The target was a cupin type-2 domain-containing protein from Burkholderiales, possibly one domain of a longer protein: MDVLFTAPAIRLIAQGHGPSQCVPWHSHDNISDAFFCLSGRLRIATRAPDRIVLLDPGDSHTVPPGVAHFVSGEAGRPCEMLIVQGVGAYNYVAE
The binder was a 76-residue minibinder, which started as: QYYELQVGAGAPPEDPKVRARIRRRLIEKLEKALAIIEAKGGKGVSPFVVSSPQYLLRELKAEEARAKAAEARRRQ

Structure prediction before any mutation:
Amino acid sequence: MDVLFTAPAIRLIAQGHGPSQCVPWHSHDNISDAFFCLSGRLRIATRAPDRIVLLDPGDSHTVPPGVAHFVSGEAGRPCEMLIVQGVGAYNYVAE
Amino acid sequence: QYYELQVGAGAPPEDPKVRARIRRRLIEKLEKALAIIEAKGGKGVSPFVVSSPQYLLRELKAEEARAKAAEARRRQ
């Protein structure tokens, strides 16, 4: 099987948050964020659409480009995640 | 405890020992993710979220092997 992606086309981040840590409200103009819960429980809040998504270990959720989001452990509890970012020019728009 | 490990975004650390440590830690997190996915039979996860960790794990292990070989050559 031929590989359809080469190394420079994918960004992947592994993050661990301690108690009450978060990624504050932000968006990306050109990339999506695919979140995958490794441990704990993730809380992803978005705007336009206004939504709260909870992820247990093994669950995933994708935030499209232009959608502001806030990421934390549910109830401020510790969590771990993978974030897989698609192709496109990376930026970080603090909201 | 907070940590952040990444591939394909930002500048990698210049120190090869720091890079090797981050690489080993990323391998461990990717293996954990794939073990969870396997235990759940792949349910609730898109193909992209499965295939990206699989691809990167192979690439990181290959890079680790190359780094070890290069280090061995420098000690000759």
């Amino acid at each position: 099987m031929d590989v359809l992606f080469t190394a420079p086309a994918i960004r992947l981040i592994a993050q661990g948050h301690g108690p009450s840590q978060c990624v504050p409200w932000h968006s990306h103009d050109n990339i999506s964020d695919a979140f995958f819960c490794l441990s704990g429980r993730l809380r992803i809040a978005t705007r336009a659409p206004d939504r709260i998504v909870l992820l247990d270990p093994g669950d995933s959720h994708t935030v499209p480009p232009g959608v502001a989001h806030f990421v934390s452990g549910e109830a401020g509890r510790p969590c771990e995640m993978l974030i897989v970012q698609g192709v496109g020019a990376y930026n970080y728009v603090a909201e | 405890q907070y940590y952040e490990l990444q591939v394909g975004a930002g500048a990698p650390p210049e120190d090869p020992k720091v890079r090797a440590r981050i690489r080993r830690r990323l391998i461990e997190k990717l293996e954990k993710a794939l073990a969870i996915i396997e235990a759940k039979g792949g349910k609730g996860v898109s193909p992209f979220v499965v295939s990206s960790p699989q691809y990167l794990l192979r690439e990181l292990k290959a890079e680790e092997a190359r780094a070890k070989a290069a280090e061995a050559r420098r000690r000759q």

Structures and effects on binding alike came from computation, and no experiment tested them.

The modelled site was made mostly of target strands. One stretch, I10 to H17, ran alongside the binder's first strand, where Y3, L5 and V7 paired backbone to backbone with G16, A14 and L12. Target residues F36, L38, L82 and V84 gave the binder's two helices a largely nonpolar surface. Around it lay polar and charged points: E80, which formed salt bridges with binder K29 and K32; D59, which did so with binder K40; and S60. In each step, substitutions were made on the best design so far, and the result was compared with that design.

## Step 1: positions 30 and 45

The substitutions were L to F at position 30 and V to R at position 45. Predicted affinity was about unchanged, and the best design so far stayed as it was. On helix 1, L30 had touched target L12; F30 kept that contact and added L82. In the loop, V45 had rested on F36, while R45 found no lasting partner. The pose shifted, and V49 also left F36. The larger aromatic at 30 may have offset those losses.

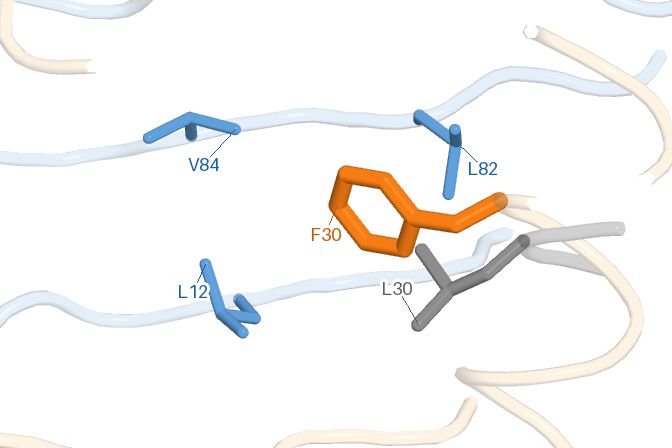
L to F at position 30 near target L12, L82 and V84, with the old side chain in gray, the new one in orange and the target's residues in blue. The close-ups each come from a single predicted structure, whose polar contacts are dashed; the description keeps to bonds found in a majority of the models.

## Step 2: positions 55 and 56

Helix 2 took Y to D at position 55 and L to E at position 56. The pair was predicted to be very harmful and was not kept. Position 55 had no lasting target contact before or after. L56 had sat against target L12, whereas E56 made only slight contact with F5, I10 and L12. A charged side chain was probably a poor match for these nonpolar neighbors. V45 and V49 also lost F36.

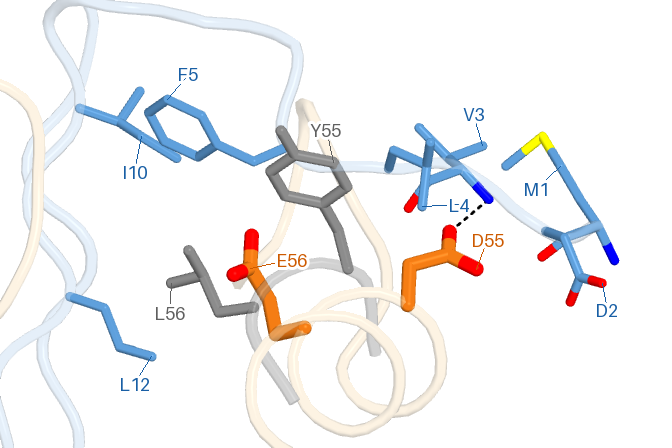
Y to D at position 55 and L to E at position 56, shown with target residues including F5, I10 and L12.

## Step 3: positions 3 and 32

Here Y became T at position 3, and K became I at position 32. Binding was predicted to be much the same, so the substitutions were not carried forward. On strand 1, Y3 had covered A14, Q15, G16 and E80, with hydrogen bonds to G16 and E80; T3 kept only a backbone pairing, now with A14. I32 lost the salt bridge to E80 and most of its contact with L38. After a shift in pose, binder Q1 paired with G16 and E4 formed a salt bridge with R11, which may have made up the difference.

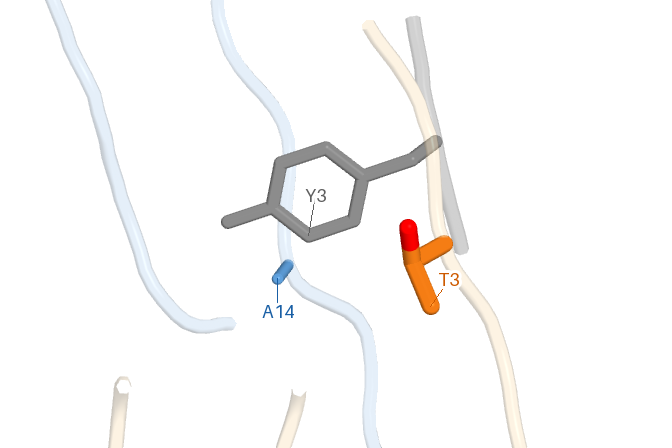
Y to T at position 3 near target A14, with the old binder laid onto the new pose.

## Step 4: positions 32 and 52

The substitutions were K to R at position 32 and S to V at position 52. Together they made a better predicted binder, which became the best design so far. R32, on helix 1, kept the salt bridge to target E80 but gave up L38. On helix 2, S52 had only brushed I10 and V84, while V52 made firm contact with both. A side chain with more nonpolar surface than serine probably suited that pocket, although the pair was not tested apart.

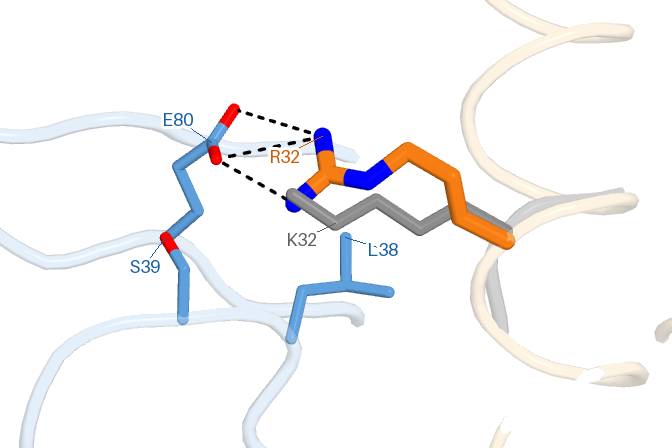
K to R at position 32 near target L38, S39 and E80.

## Step 5: positions 37 and 46

This step changed I to F at position 37 and S to G at position 46. Predicted affinity was far lower, and the best design so far was retained. I37, on helix 1, had sat firmly against target F36; F37 touched F36, G58 and S60 only lightly. In the loop, G46 lost a slight contact with S60, and neighboring G44 lost its backbone hydrogen bond to the same residue. The bulkier ring may have fitted poorly, but the loop change could also have contributed.

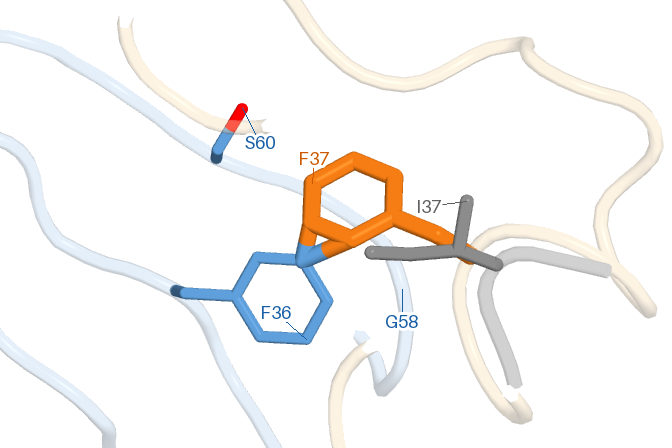
I to F at position 37 near target F36, G58 and S60.

## Step 6: positions 33 and 48

A was replaced by M at position 33, and F by I at position 48. The result was a poorer predicted binder, and it was dropped. On helix 1, A33 had touched target F36; M33 reached L38 and L82 as well. On helix 2, F48 had rested on V84, a contact that I48 lost. K29 also left A14, though K40 gained a hydrogen bond to the backbone of P57. Losing the aromatic ring at V84 may have outweighed the added contacts.

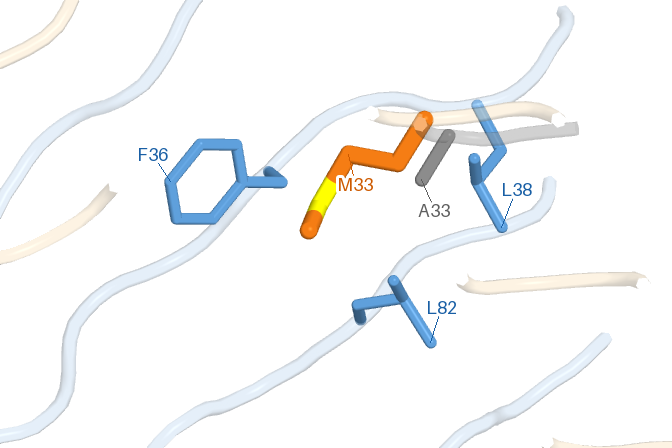
A to M at position 33 near target F36, L38 and L82.

## Step 7: positions 6 and 51

The substitutions were Q to E at position 6 and S to N at position 51. They were predicted to impair binding severely and were not kept. Q6, on strand 1, had touched target I13; S51, on helix 2, had no lasting target contact. The model could not place this variant reliably, so its new contacts are unknown. The old ones do not explain so large a drop.

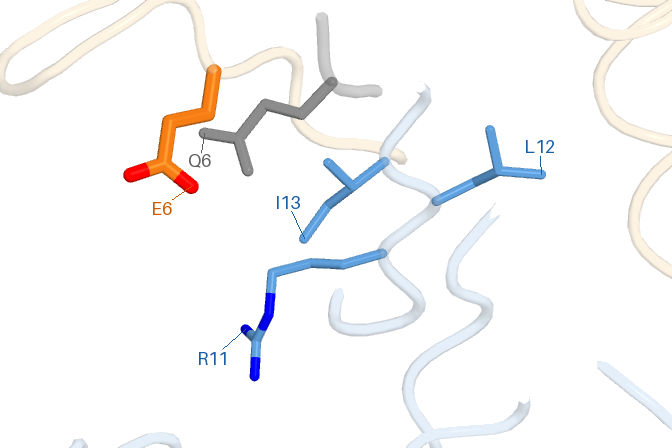
Q to E at position 6 near target R11, L12 and I13, with the variant laid onto the earlier design's pose.

## Step 8: positions 4 and 5

Strand 1 took E to Y at position 4 and L to I at position 5. Predicted affinity fell sharply, and the best design so far was unchanged. E4 had rested on target I13, while L5 had paired with A14 through its backbone. Again no trustworthy placement was available for the variant, so the loss could not be traced to either residue.

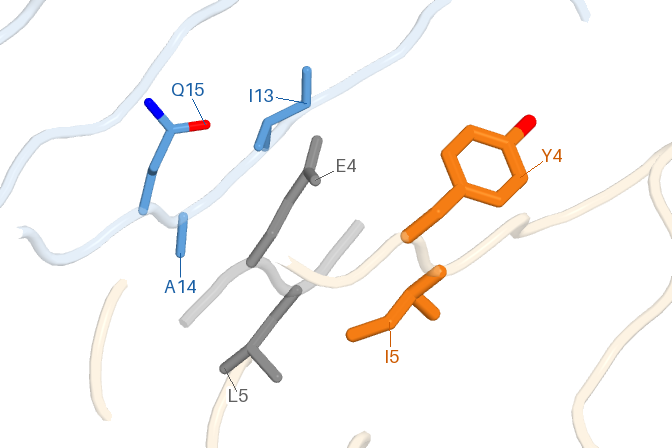
E to Y at position 4 and L to I at position 5 near target I13, A14 and Q15, with the variant laid onto the earlier design's pose.

## Step 9: positions 30 and 40

Helix 1 took L to W at position 30 and K to R at position 40. The pair was predicted to be harmful and was set aside. W30 kept target L12 and added L82 and V84. R40 kept its contact with G58 and its salt bridge to D59, and its side chain gained hydrogen bonds to the backbone of P57 and G58. Yet the pose shifted, V49 lost S60 and V52 lost V84. The bulk of tryptophan may have disturbed helix 2.

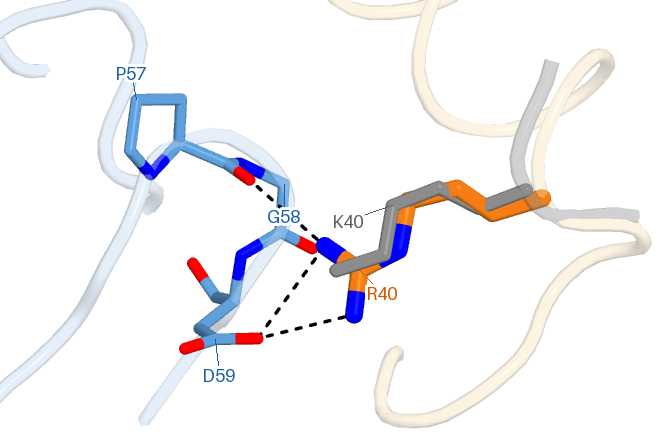
K to R at position 40 near target P57, G58 and D59.

## Step 10: positions 36 and 46

I became V at position 36, and S became N at position 46. This was a much poorer predicted binder, and it was not carried forward. On helix 1, V36 held on to target L38 and P57 but lost F36, perhaps because valine is smaller. N46 lost the loop's slight contact with S60. The pose moved, costing Y3 its contacts with Q15 and G16, including the backbone pairing. How much each change contributed is unclear.

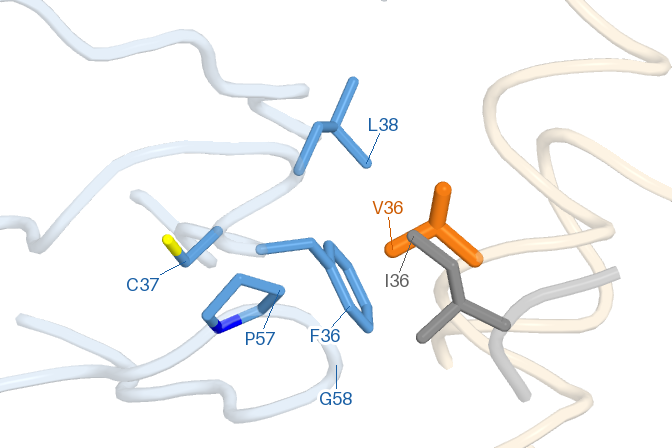
I to V at position 36 near target F36, L38, P57 and G58.

## Step 11: positions 52 and 53

Helix 2 took V to T at position 52 and P to F at position 53. Predicted affinity was higher, and this variant became the best design so far. T52 kept the contacts with target I10 and V84. P53 had only brushed L12, whereas F53 lay against F36, L82 and V84. Its aromatic ring was a plausible match for that nonpolar group, but the step did not separate the two changes. Elsewhere, K40 gained a hydrogen bond to the backbone of P57, while I36 lost F36.

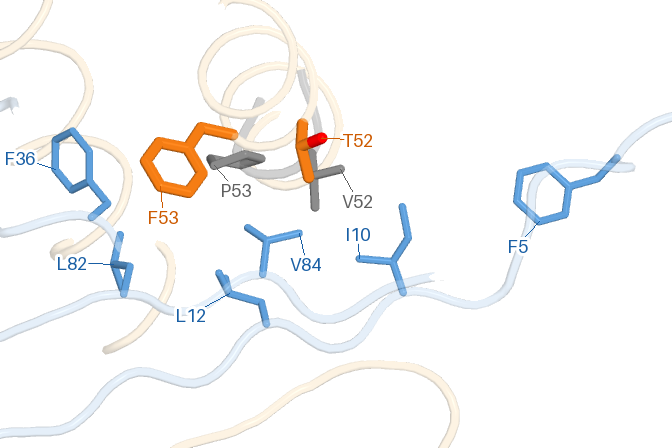
V to T at position 52 and P to F at position 53 near target I10, L12, F36, L82 and V84.

## Step 12: positions 33 and 46

The substitutions were A to N at position 33 and S to A at position 46. They were predicted to be very harmful, so the best design so far stood. A33 had touched target F36, and the backbone of S46 had made a hydrogen bond to S60. The variant could not be placed with confidence. Polar asparagine may have been ill suited to the space beside F36, but the effect of position 46 was not isolated.

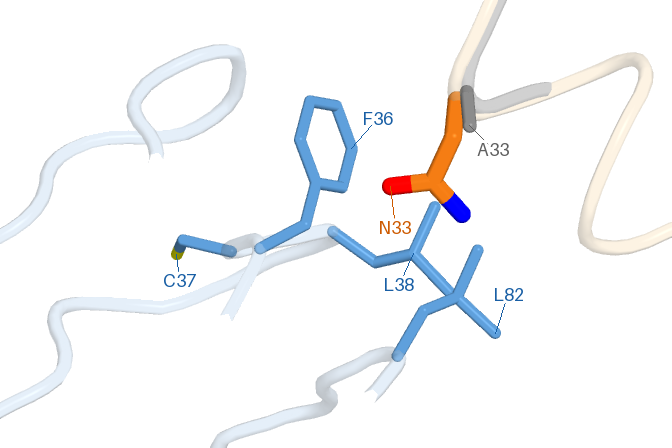
A to N at position 33 near target F36, L38 and L82, with the variant laid onto the earlier design's pose.

## Step 13: positions 3 and 45

Y was exchanged for N at position 3, and V for L at position 45. Binding was predicted to be weaker, and the change was not kept. N3 touched target A14 and Q15 only lightly, losing the hydrogen bonds to G16 and E80. L45 kept F36 and S60 and added D59, but G44 and S46 lost their backbone hydrogen bonds to S60. Asparagine was probably too small to replace tyrosine's broad contact.

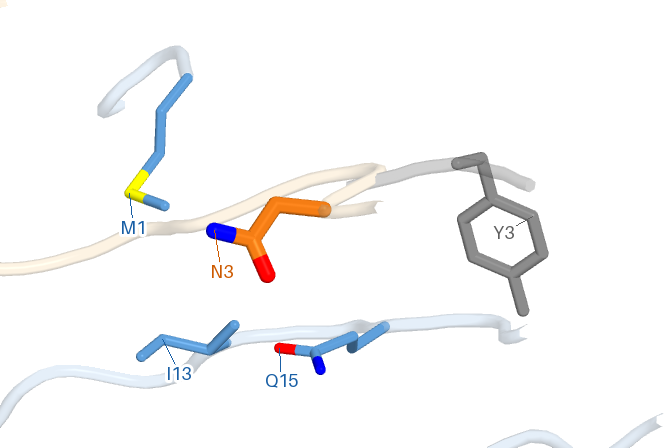
Y to N at position 3 near target M1, I13 and Q15, with the old binder laid onto the new pose.

## Step 14: positions 5 and 53

This step paired L to M at position 5 with F to E at position 53. It was predicted to be harmless, bringing no clear gain, and was left out. The backbone pairing of residue 5 moved from target A14 to L12. E53 kept F36 but lost L82 and V84. In the shifted pose, Q1 paired with G16, and Y2 exchanged H17 for I13 and Q15. These new strand contacts may have offset the loss on helix 2.

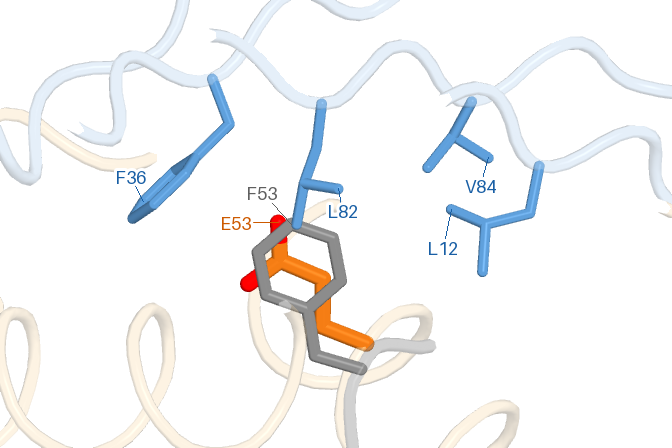
F to E at position 53 near target L12, F36, L82 and V84.

## Step 15: positions 4 and 37

E was changed to L at position 4, and I to E at position 37. Predicted affinity barely moved, and the best design so far remained in place. L4 gave up its contact and hydrogen bond with target Q15, kept I13 and added R11. E37 still touched F36 and gained G58. The pose shifted, with Q1 pairing with G16 and Y2 again leaving H17 for I13 and Q15. Nonpolar leucine beside I13 may have helped to balance the losses.

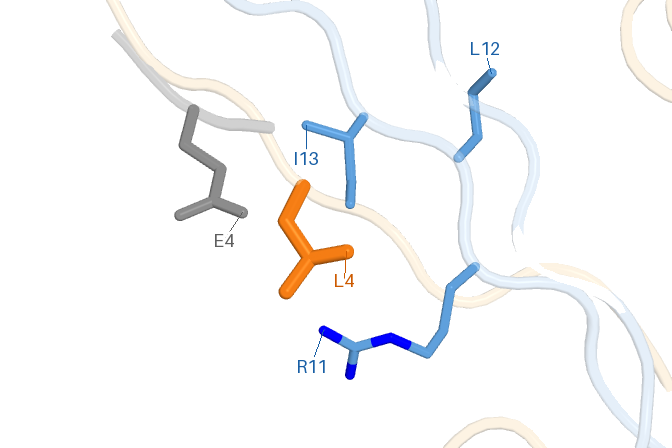
E to L at position 4 near target R11, L12 and I13, with the old binder laid onto the new pose.

## Step 16: positions 7 and 33

Both V at position 7 and A at position 33 were replaced by M. The variant was a poorer predicted binder and was discarded. On strand 1, M7 moved its backbone pairing from target L12 to I10 and lost the side-chain contact with L12. M33 kept F36 and added L38, G58 and L82. The pose shifted, and Y3 lost Q15 and its pairing with G16. The larger side chain at 33 may have crowded the helix despite its extra contacts.

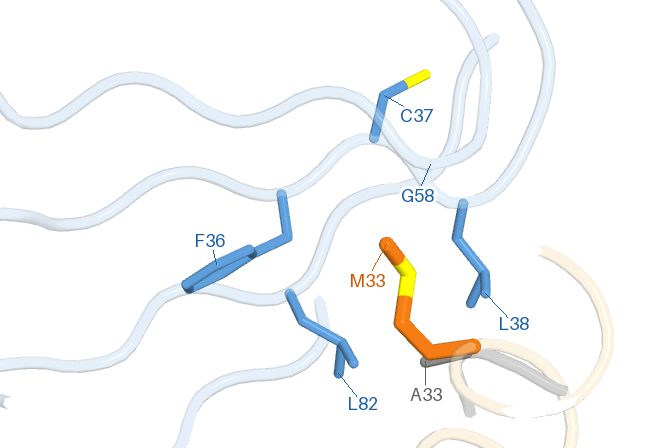
A to M at position 33 near target F36, L38, G58 and L82.

## Step 17: positions 7 and 9

The substitutions were V to L at position 7 and A to W at position 9. No real change in binding was predicted, and neither was adopted. L7 kept its backbone pairing with target L12 but not its side-chain contact. The binder's A9 had only brushed the target's A9, I10 and R11; W9 settled on I10 and paired with its backbone. That larger nonpolar contact may have balanced the loss at L12.

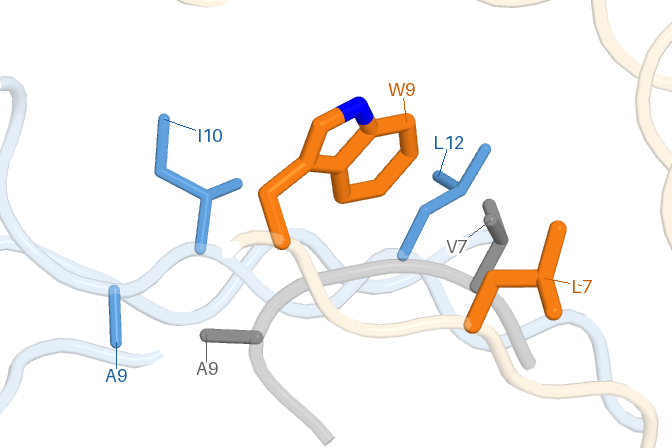
V to L at position 7 and A to W at position 9 near target A9, I10 and L12.

## Step 18: positions 2 and 33

Y gave way to L at position 2, and A to K at position 33. Predicted affinity was far lower, and the best design so far was kept. In the loop before strand 1, Y2 had rested on target H17 and Q21, while A33 had touched F36. The model gave no dependable placement for the variant. A positive charge beside F36 was probably unfavorable, though the loss of tyrosine may also have mattered.

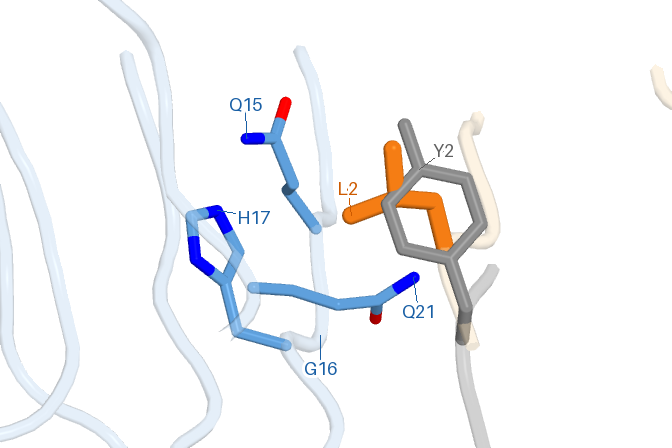
Y to L at position 2 near target Q15, G16, H17 and Q21.

## Step 19: positions 6 and 36

Q became A at position 6, and I became W at position 36. The pair was predicted to be neutral and was not carried forward. Q6 had touched target I13 and hydrogen-bonded to R11; A6 instead touched M1 and paired through its backbone with D2 and L4. W36 kept P57 but exchanged L38 for G58. R32 gained contact with L38 and a hydrogen bond to its backbone, while G44 and S46 lost their bonds to S60. The gains and losses may have roughly cancelled.

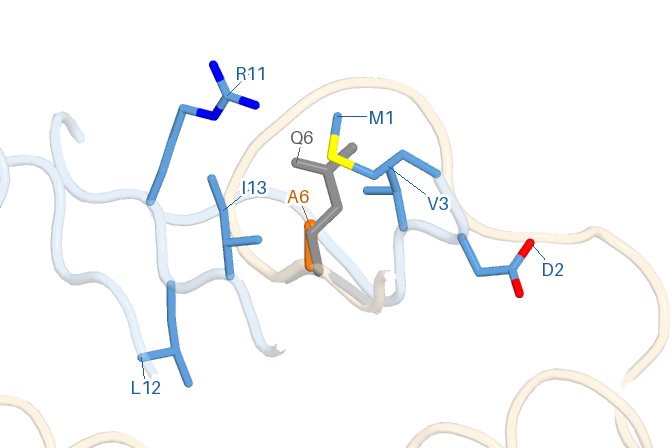
Q to A at position 6 near target M1, D2, R11, L12 and I13.

## The resulting design

The best design overall was the one reached in step 11. It differed from the start by K to R at position 32, S to T at position 52 and P to F at position 53, and its predicted affinity was far higher: QYYELQVGAGAPPEDPKVRARIRRRLIEKLERALAIIEAKGGKGVSPFVVSTFQYLLRELKAEEARAKAAEARRRQ

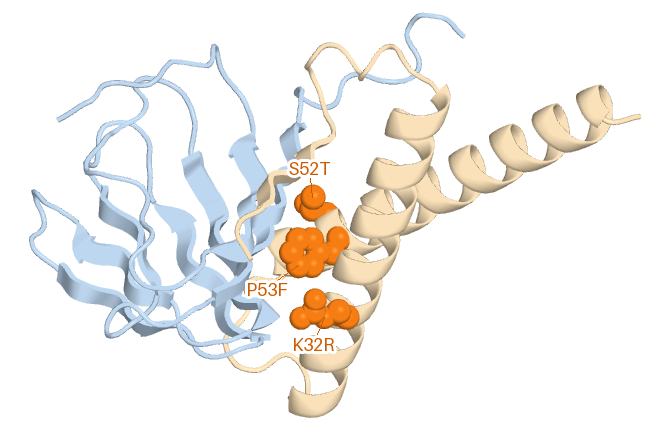
The whole final complex, with the target in pale blue, the binder in pale orange and the side chains that differ from the start as orange spheres.

## What this target wants from a binder

The predictions favored a first strand that paired with the target's I10 to G16 stretch. Positions 3, 5 and 7 carried that pairing, and their side chains could vary somewhat when the strand found new partners. Y3 had the broadest contacts, but T3 appeared in a neutral step and N3 in a harmful one, so tyrosine looked useful rather than essential.

On helix 1, small, nonpolar alanine was the safest choice at position 33. Methionine appeared in two harmful steps, and asparagine and lysine in two very harmful ones, always with a partner substitution. Positive side chains at 29, 32 and 40 suited E80 and D59, although I32 was tolerated in one pair. At positions 36 and 37, isoleucine was never bettered, but the evidence was mixed: some replacements came with large losses and others with none.

On helix 2, the predictions favored valine or threonine at 52, against I10 and V84, and a nonpolar residue at 56, against L12. Phenylalanine at 53 filled space beside F36, L82 and V84, yet glutamate there was neutral alongside another change, so its own value remains uncertain. Keeping F48 against V84 also looked prudent.

The S60 loop deserved caution. All three replacements of S46 came in very harmful steps, though never alone. Above all, more contacts did not reliably mean stronger predicted binding: large side chains at 30 and 33 gained neighbors without improving the design. The predictions therefore favored fitting the nonpolar surface without crowding it, and keeping charges for E80 and D59.